Researcher: The target is thioredoxin-dependent peroxiredoxin from Malassezia.

Target sequence: MANEPSPAPAPERRTSARVARKRSTETIEDVKAPKQARTEPADSKEPRGPAAPLKVGDTLPALELLDQAEERVRIADLKKVVLFTYPRANTPGCTRQAQCFRDAYDDWKKAGYEVYGLSSDSPKAQTTWSKKLSLPYRLLCDPKRELIGALTGTKASTKRSHFVIGEDGTLTLSAIGVKPGESSSSALASVTP

Starting minibinder: ESEEERRRRIREEFEALIANLYNIFEDFLDDVKGMSRREQDRRFRQHMRDTERHFLEFLEEMNVDSRELRRLYRRNMRRMRRIYERAQ

Modelled complex:
């Protein structure tokens, strides 16, 4: 399995490249970013990209996001919460993750924690998804991936993750690249004596 | 928002969509591990139909209709198919 650059893309026909250059008013010239696993610092596996992810002990940034109902949430005020992130609402993996948090919702509340979902989906898309699944918790909408970027270290996509914020407002758990069905139970174990 | 800013924003959002679709595709590959080849193929066809729906929703959300975006999208879908076939 290759996380590194996929096999060379099908040879680009000169005609296609030439046409793309001639259409200066078109919006997209080149989408090499997905095939650009060019973050290959050949010498190190610890590249320090534009921003390092928040670490355990860090506080959340001063941001304001809307939830799916378009109600404001001040991110720096979050305390005793679990945040879980997902690539895109209404997809099977994201749905399983959200359902697991829903199914464990009473346990989260007994532990004194609120549950929030987080993705770059619009409030409309997240509301539709939330109603479809009968989710009892709020879904934060981060269209510029500002909070996602701070938590995961990149704004280029939304990796499936979860994070726990303690009573003092600091990050107490950061888990990036988690499996959908194990996300809630793993996070809940961190806050259950 | 100028036309140049709009084109840049759409490009950035398209790149993010594609990256997210690959993340979702990784979930798919994990989900079908251990299933029969017939079941995997059936789920793969459904997965690709769902992926196309997300792309079409993206075009609507961005209020854009671009032959280049559709071509780049199709190139990525062909790559996903090749990855799926190798994982068999």
């Amino acid at each position: 399995m290759a996380n590194e650059p996929s096999p060379a893309p099908a040879p680009e026909r000169r005609t296609s490249a030439r046409v793309a250059r001639k259409r200066s008013t078109e919006t997209i010239e080149d989408v090499k970013a997905p095939k650009q696993a060019r973050t290959e610092p050949a010498d190190s596996k610890e590249p320090r990209g534009p921003a390092a992810p928040l670490k355990v002990g860090d506080t959340l940034p001063a941001l304001e996001l809307l939830d799916q109902a378009e109600e404001r949430v001040r991110i720096a005020d979050l305390k005793k919460v679990v945040l879980f992130t997902y690539p895109r609402a209404n997809t099977p993996g994201c749905t399983r993750q959200a359902q697991c948090f829903r199914d464990a919702y009473d346990d989260w509340k007994k532990a004194g924690y609120e549950v929030y979902g987080l993705s770059s989906d619009s409030p409309k898309a997240q509301t539709t998804w939330s109603k479809k699944l009968s989710l009892p918790y709020r879904l934060l909408c981060d269209p510029k991936r500002e909070l996602i970027g701070a938590l995961t270290g990149t704004k280029a996509s939304t990796k499936r993750s979860h994070f726990v914020i303690g009573e003092d407002g600091t990050l107490t758990l950061s888990a990036i690249g988690v499996k959908p069905g194990e996300s809630s139970s793993s996070a809940l174990a961190s806050v259950t004596p | 928002e100028s036309e140049e800013e709009r084109r840049r924003r759409i490009r950035e959002e398209f790149e993010a969509l594609i990256a997210n679709l690959y993340n979702i595709f990784e979930d798919f590959l994990d989900d079908v591990k251990g299933m029969s080849r017939r079941e995997q193929d059936r789920r793969f066809r459904q997965h690709m139909r769902d992926t196309e729906r997300h792309f079409l929703e993206f075009l609507e959300e961005m209020n854009v209709d671009s032959r280049e975006l559709r071509r780049l999208y199709r190139r990525n879908m062909r790559r996903m198919r090749r990855i799926y076939e190798r994982a068999q």

Modeller: All structures and outcomes here are computed rather than measured, with binding predicted from how a model scores the interface.

Researcher: The first variant changes binder aspartate 27 to glutamine. In helix 1, the aspartate forms a salt bridge with target Arg160. What happens without the charge?

Modeller: Predicted affinity is far lower, and the binder can no longer be placed on the target with confidence. Glutamine can form hydrogen bonds but cannot balance arginine's positive charge, so the ion pair probably anchors the interface. The starting design remains the reference, the best so far, on which the next variant is built.

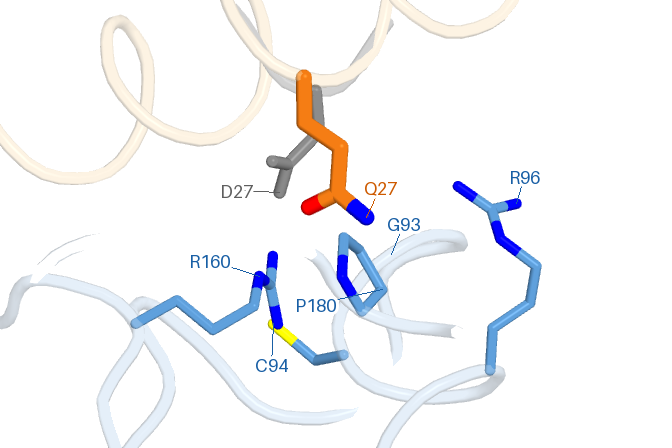
Aspartate 27 to glutamine is overlaid on the earlier pose, with the old side chain gray, the new one orange and target residues, including Arg96 and Arg160, blue. Here and below, any dashes link polar atoms that lie close in one sampled model; only those that persist from model to model count as bonds in the text.

Researcher: Binder asparagine 20, also in helix 1, hydrogen bonds to the backbone of target Pro87 and Thr158 and rests against Pro87 and Ser157. What about asparagine 20 to aspartate?

Modeller: This is expected to be a weaker binder, so asparagine stays. In a different pose, the aspartate forms salt bridges with target Arg88 and Arg145, still touches Pro87 and keeps the Thr158 bond, but loses the Pro87 hydrogen bond and the Ser157 contact. An amide can donate a hydrogen bond to a backbone carbonyl, whereas a carboxylate cannot, and the new ion pairs apparently fail to compensate.

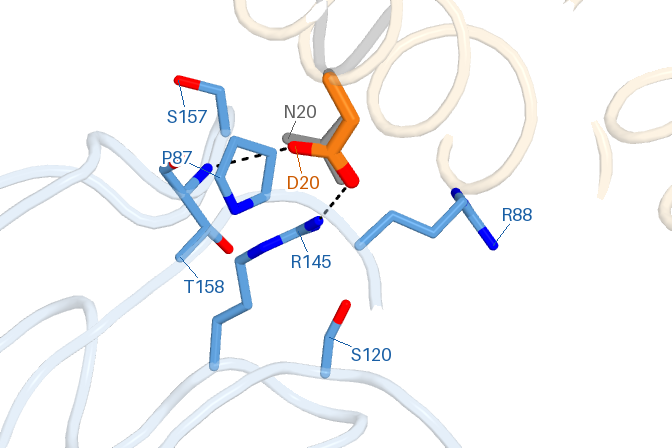
Asparagine 20 to aspartate is shown with target Pro87, Arg88, Arg145 and Thr158.

Researcher: And asparagine 20 to isoleucine, facing those same backbone groups?

Modeller: That is predicted to diminish binding greatly, and no reliable pose emerges. Isoleucine's branched side chain offers no hydrogen bonds. Together, the two substitutions suggest that these target loops need a small polar group able to donate as well as accept. The reference is unchanged.

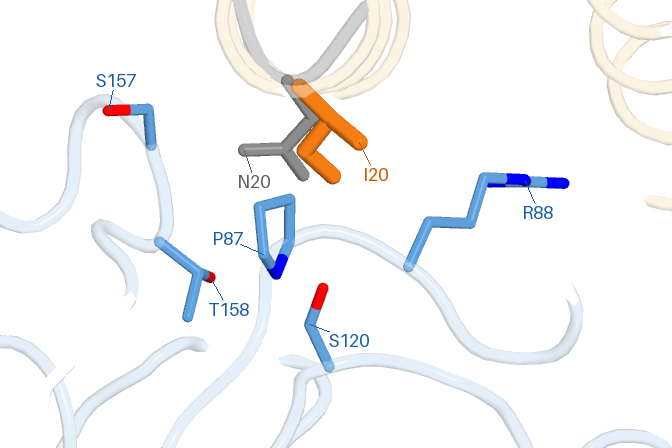
Asparagine 20 to isoleucine is overlaid on the earlier pose beside target Pro87, Ser157 and Thr158.

Researcher: In binder helix 2, aspartate 50 has no consistent contact with the target. How does aspartate 50 to methionine fare?

Modeller: It is far superior by the score and becomes the reference. The pose shifts, and methionine lies against target Thr91 and Pro92, where a loop enters a helix. Its flexible, nonpolar side chain probably covers the threonine methyl group and proline ring, surfaces poorly suited to a charged aspartate.

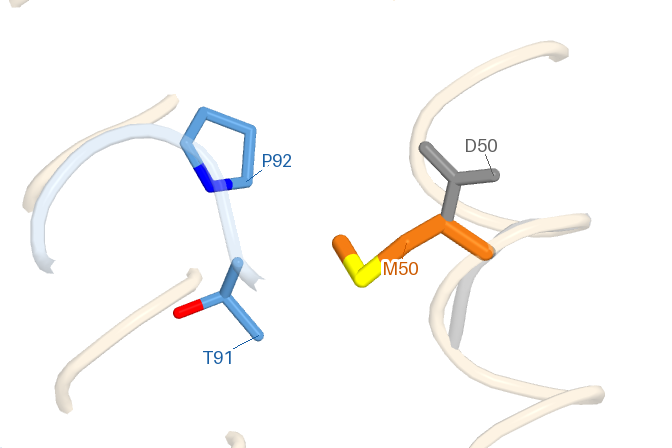
Aspartate 50 to methionine appears with target Thr91 and Pro92.

Researcher: In this reference, tyrosine 22 of binder helix 1 leans on target Ala33 and Pro34. What does tyrosine 22 to glutamine do?

Modeller: Predicted affinity is about the same, and tyrosine is retained. The pose shifts and glutamine finds no lasting partner, which suggests that the ring's contact with this early stretch of the target contributes little.

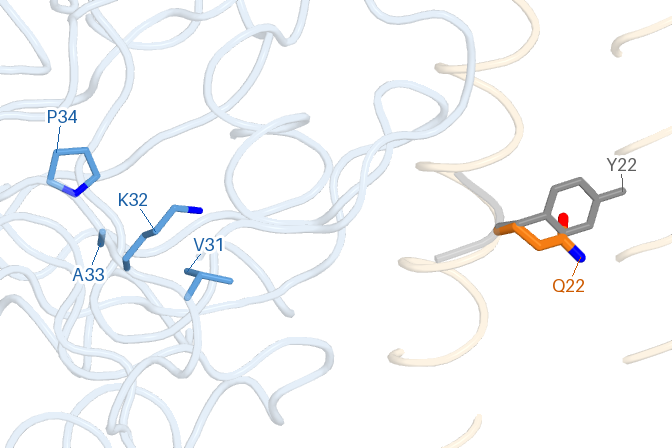
Tyrosine 22 to glutamine is drawn near target Ala33 and Pro34.

Researcher: What about arginine 43 to glutamine, in binder helix 2? The arginine has no stable target partner.

Modeller: The variant is inferior by the score and is set aside. The pose shifts, but glutamine has no stable partner either, so the contacts do not explain the loss.

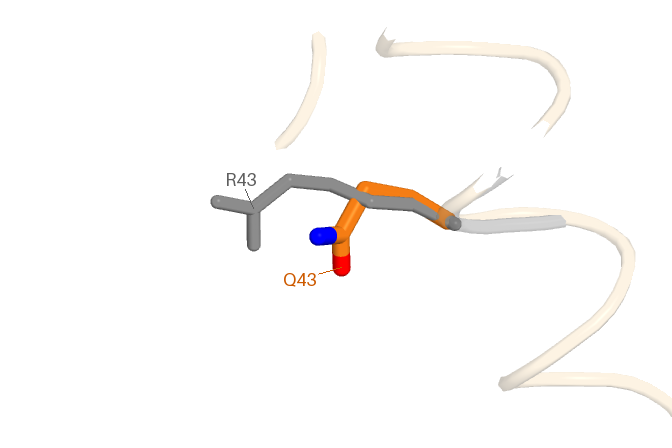
Arginine 43 to glutamine is shown with no target residue close enough to draw.

Researcher: Asparagine 23 in binder helix 1 only grazes target Pro87, Ser157 and Thr158. What follows from asparagine 23 to isoleucine?

Modeller: The substitution is predicted to boost binding, and it joins Met50 in the new reference. Isoleucine settles against target Pro87 as the pose shifts, while binder Asn20 loses its contact with target Ser157. Nonpolar packing on the proline ring probably outweighs that loss. The same exchange at position 20 removes backbone hydrogen bonds, whereas here the asparagine has little to give up.

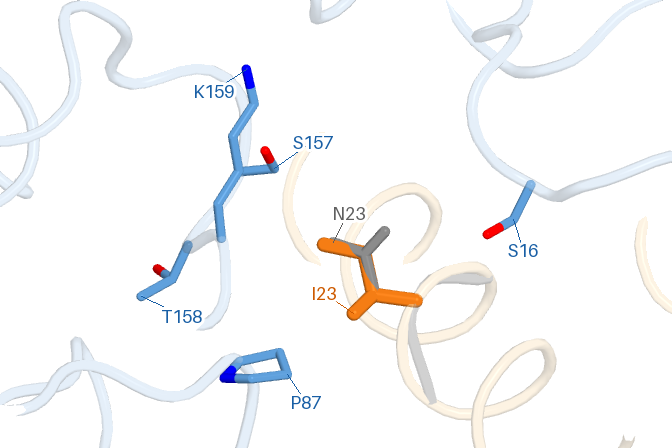
Asparagine 23 to isoleucine appears with target Pro87, Ser157, Thr158 and Lys159.

Researcher: Arginine 7, early in binder helix 1, makes no sustained target contact. How does arginine 7 to threonine compare?

Modeller: It is roughly level by the score, so the reference stands. Although the pose is different, threonine does not engage the target either, consistent with a position outside the interface.

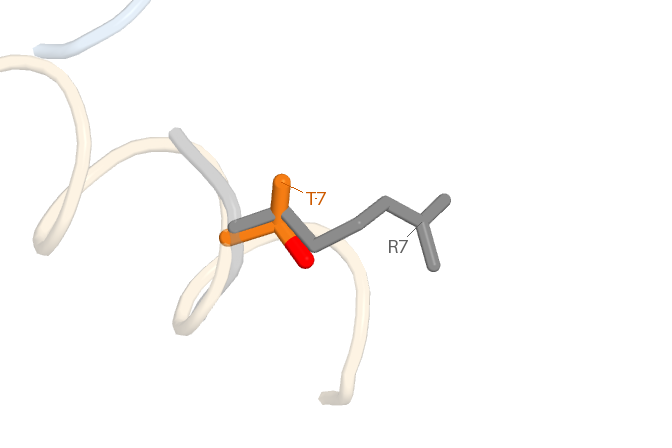
Arginine 7 to threonine is shown without any target residue in drawing range.

Researcher: Glutamate 68 to arginine reverses a charge in binder helix 3. In the reference, the glutamate has no regular partner on the target. Does the reversal matter?

Modeller: Binding is predicted to stay much the same, and glutamate is kept. The binder takes a different pose, with arginine also unpaired, so neither charge seems important here.

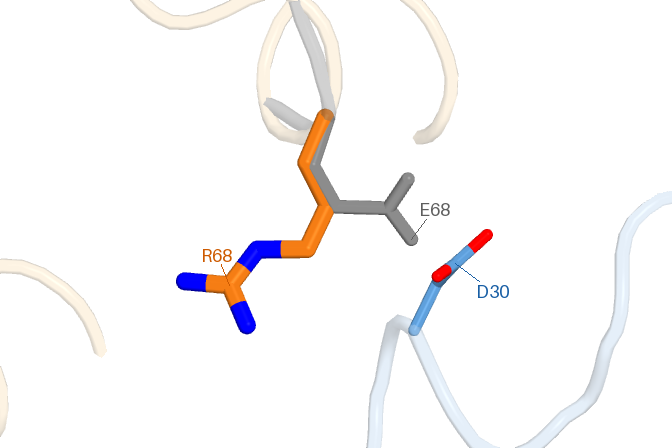
Glutamate 68 to arginine is drawn with target Asp30.

Researcher: And glutamate 61 to arginine, in binder helix 2? That glutamate just brushes target Arg88 and Ser122.

Modeller: Predicted affinity hardly changes, and the substitution is not carried forward. In a shifted pose, arginine hydrogen bonds to the backbone of target Ser120 and lies against Ser122, while binder Asp30 gains a salt bridge with target Lys179. These contacts may only repay the cost of displacing water and restraining long side chains.

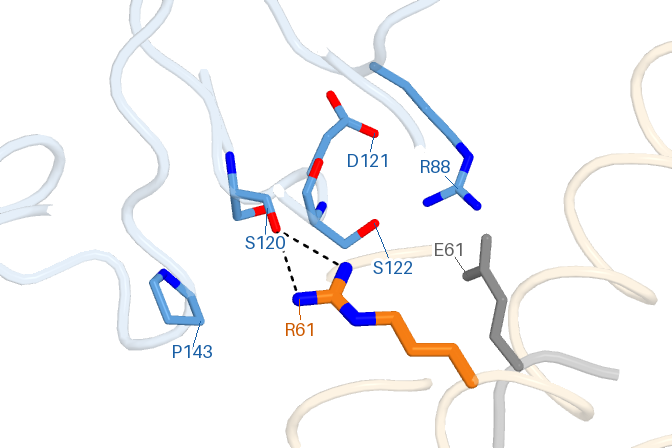
Glutamate 61 to arginine appears beside target Arg88, Ser120 and Ser122.

Researcher: Binder helix 3 also carries arginine 82, which has no persistent target contact. What is the result of arginine 82 to valine?

Modeller: The variant is expected to bind about as well as the reference, which stays. The pose differs, but valine likewise sits away from the target, presumably leaving its nonpolar surface nothing there to cover.

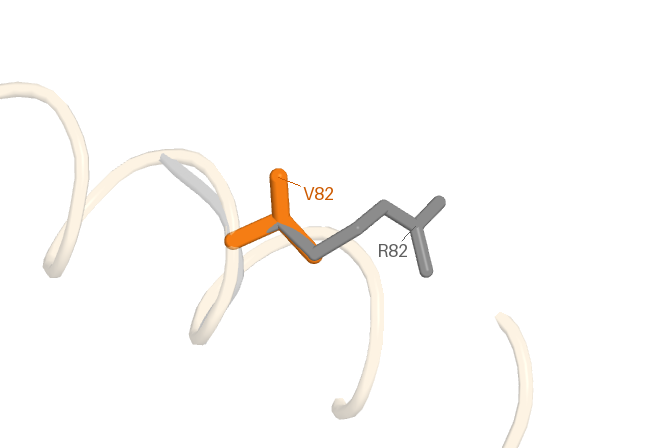
Arginine 82 to valine is pictured with no target residue near enough to include.

Researcher: Glutamate 12 in binder helix 1 makes only glancing contact with target Arg145. What about glutamate 12 to glutamine?

Modeller: The two are comparable by the score, so glutamate remains. The pose shifts, and glutamine meets Arg145 just as lightly, probably too lightly for charge to matter. The salt bridge between binder Asp30 and target Lys179 appears again, with no evident net benefit.

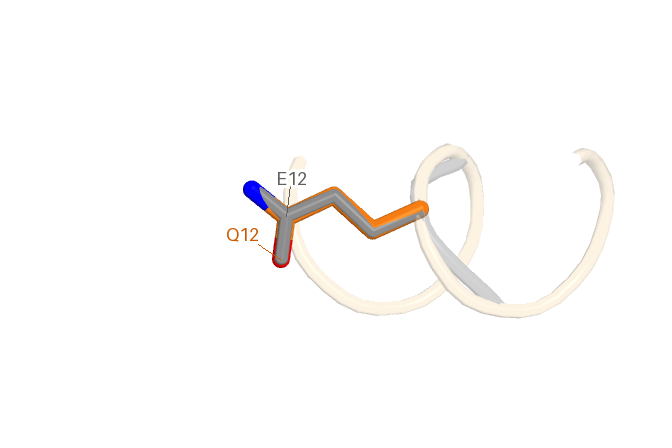
Glutamate 12 to glutamine is shown with no target residue close enough to draw.

Researcher: On the same binder helix, glutamate 15 skims target Ala156. How does glutamate 15 to arginine do?

Modeller: It leaves predicted affinity essentially unchanged and is not adopted. After a shift in pose, arginine also only skims Ala156, suggesting a peripheral position that tolerates either charge.

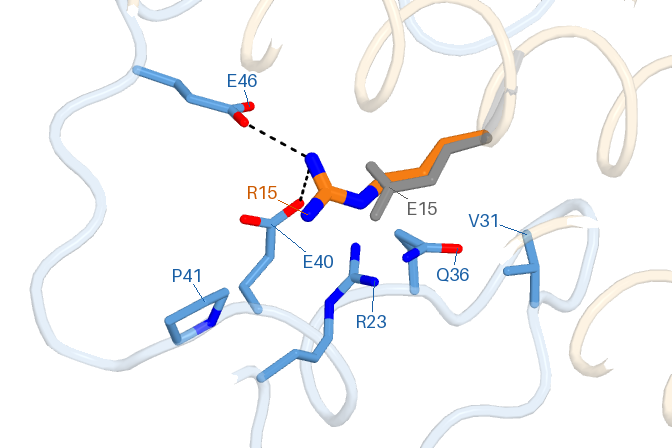
Glutamate 15 to arginine is drawn with target residues including Gln36, Glu40 and Glu46.

Researcher: Glutamate 13 in binder helix 1 forms a salt bridge with target Arg145. What happens with glutamate 13 to glutamine?

Modeller: Expected binding is similar, and the reference holds. In a different pose, glutamine hydrogen bonds to Arg145 and to the backbone of target Pro143. Those bonds may stand in for the salt bridge, or the bridge may contribute little.

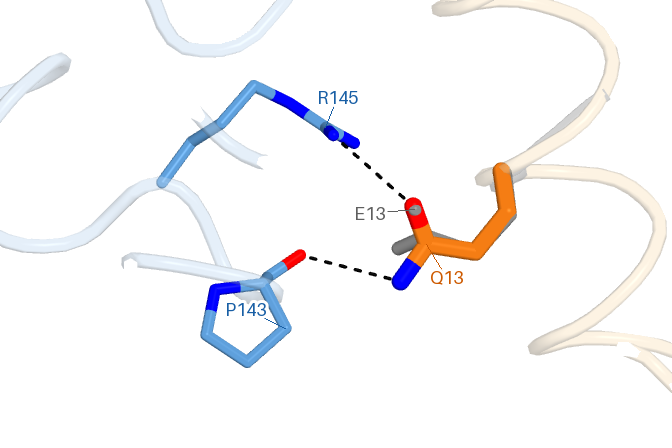
Glutamate 13 to glutamine appears with target Pro143 and Arg145.

Researcher: What about glutamate 13 to lysine, which replaces that partner of target Arg145 with a positive charge?

Modeller: This too is about even by the score, so glutamate stays. The pose shifts, the Arg145 contact disappears, and lysine hydrogen bonds to the backbone of target Pro143. Binder Asp30 also pairs with target Lys179. Since negative, neutral and positive side chains fare alike, the Arg145 bridge seems dispensable, at least when other polar contacts are available.

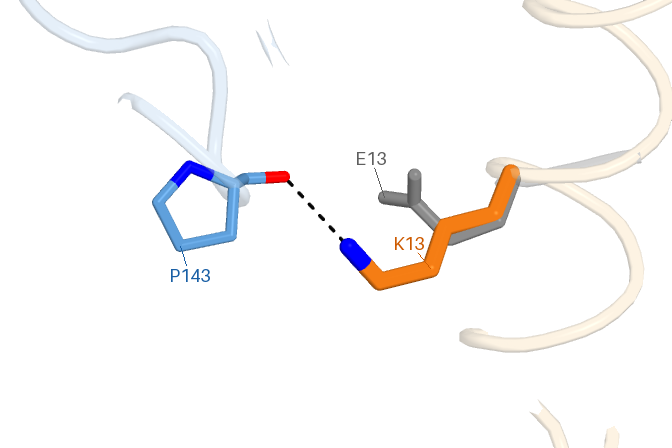
Glutamate 13 to lysine is shown beside target Pro143.

Researcher: Which design is best overall?

Modeller: The one combining aspartate 50 to methionine with asparagine 23 to isoleucine. Its predicted affinity is far higher than the starting design's, and its interface is modelled with confidence.

Final sequence: ESEEERRRRIREEFEALIANLYIIFEDFLDDVKGMSRREQDRRFRQHMRMTERHFLEFLEEMNVDSRELRRLYRRNMRRMRRIYERAQ

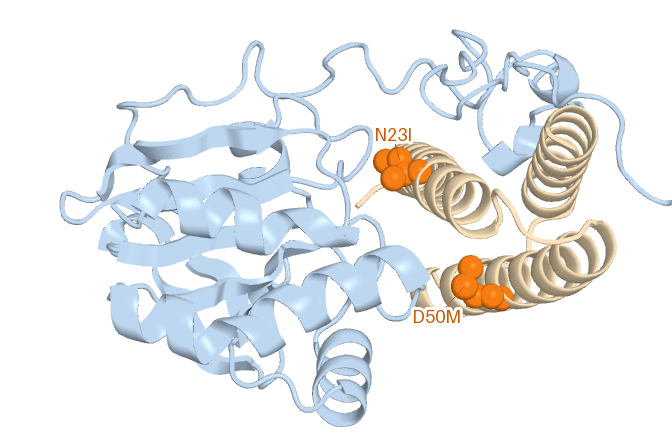
The whole final complex shows the target in pale blue and the binder in pale orange, with the side chains of binder Ile23 and Met50 as orange spheres.

Researcher: What does this target want from a binder?

Modeller: The predictions favor nonpolar side chains over target Pro87, Thr91 and Pro92, supplied by binder Ile23, Ile24 and Met50. Beside that patch, they favor asparagine at binder position 20 to bond with the loop backbones, and a negative charge at position 27 facing target Arg160.

The modelled interface also has binder Leu17 against target Arg88, binder Asp31 paired with target Arg96, and binder His54 hydrogen bonding to target Arg88 and Asn90 while touching Thr91. No variant tests those positions or Ile24, so their individual importance is unknown.

The predictions argue against glutamine at binder position 27, aspartate or isoleucine at 20, and, for unclear reasons, glutamine at 43. Position 13 accepts long polar side chains of differing charge, and the substitutions at 7, 12, 15, 22, 61, 68 and 82 make little difference. Extra polar contacts at the rim bring no clear predicted gain, so the favored approach is to cover the proline and threonine patch while preserving Asn20 and Asp27.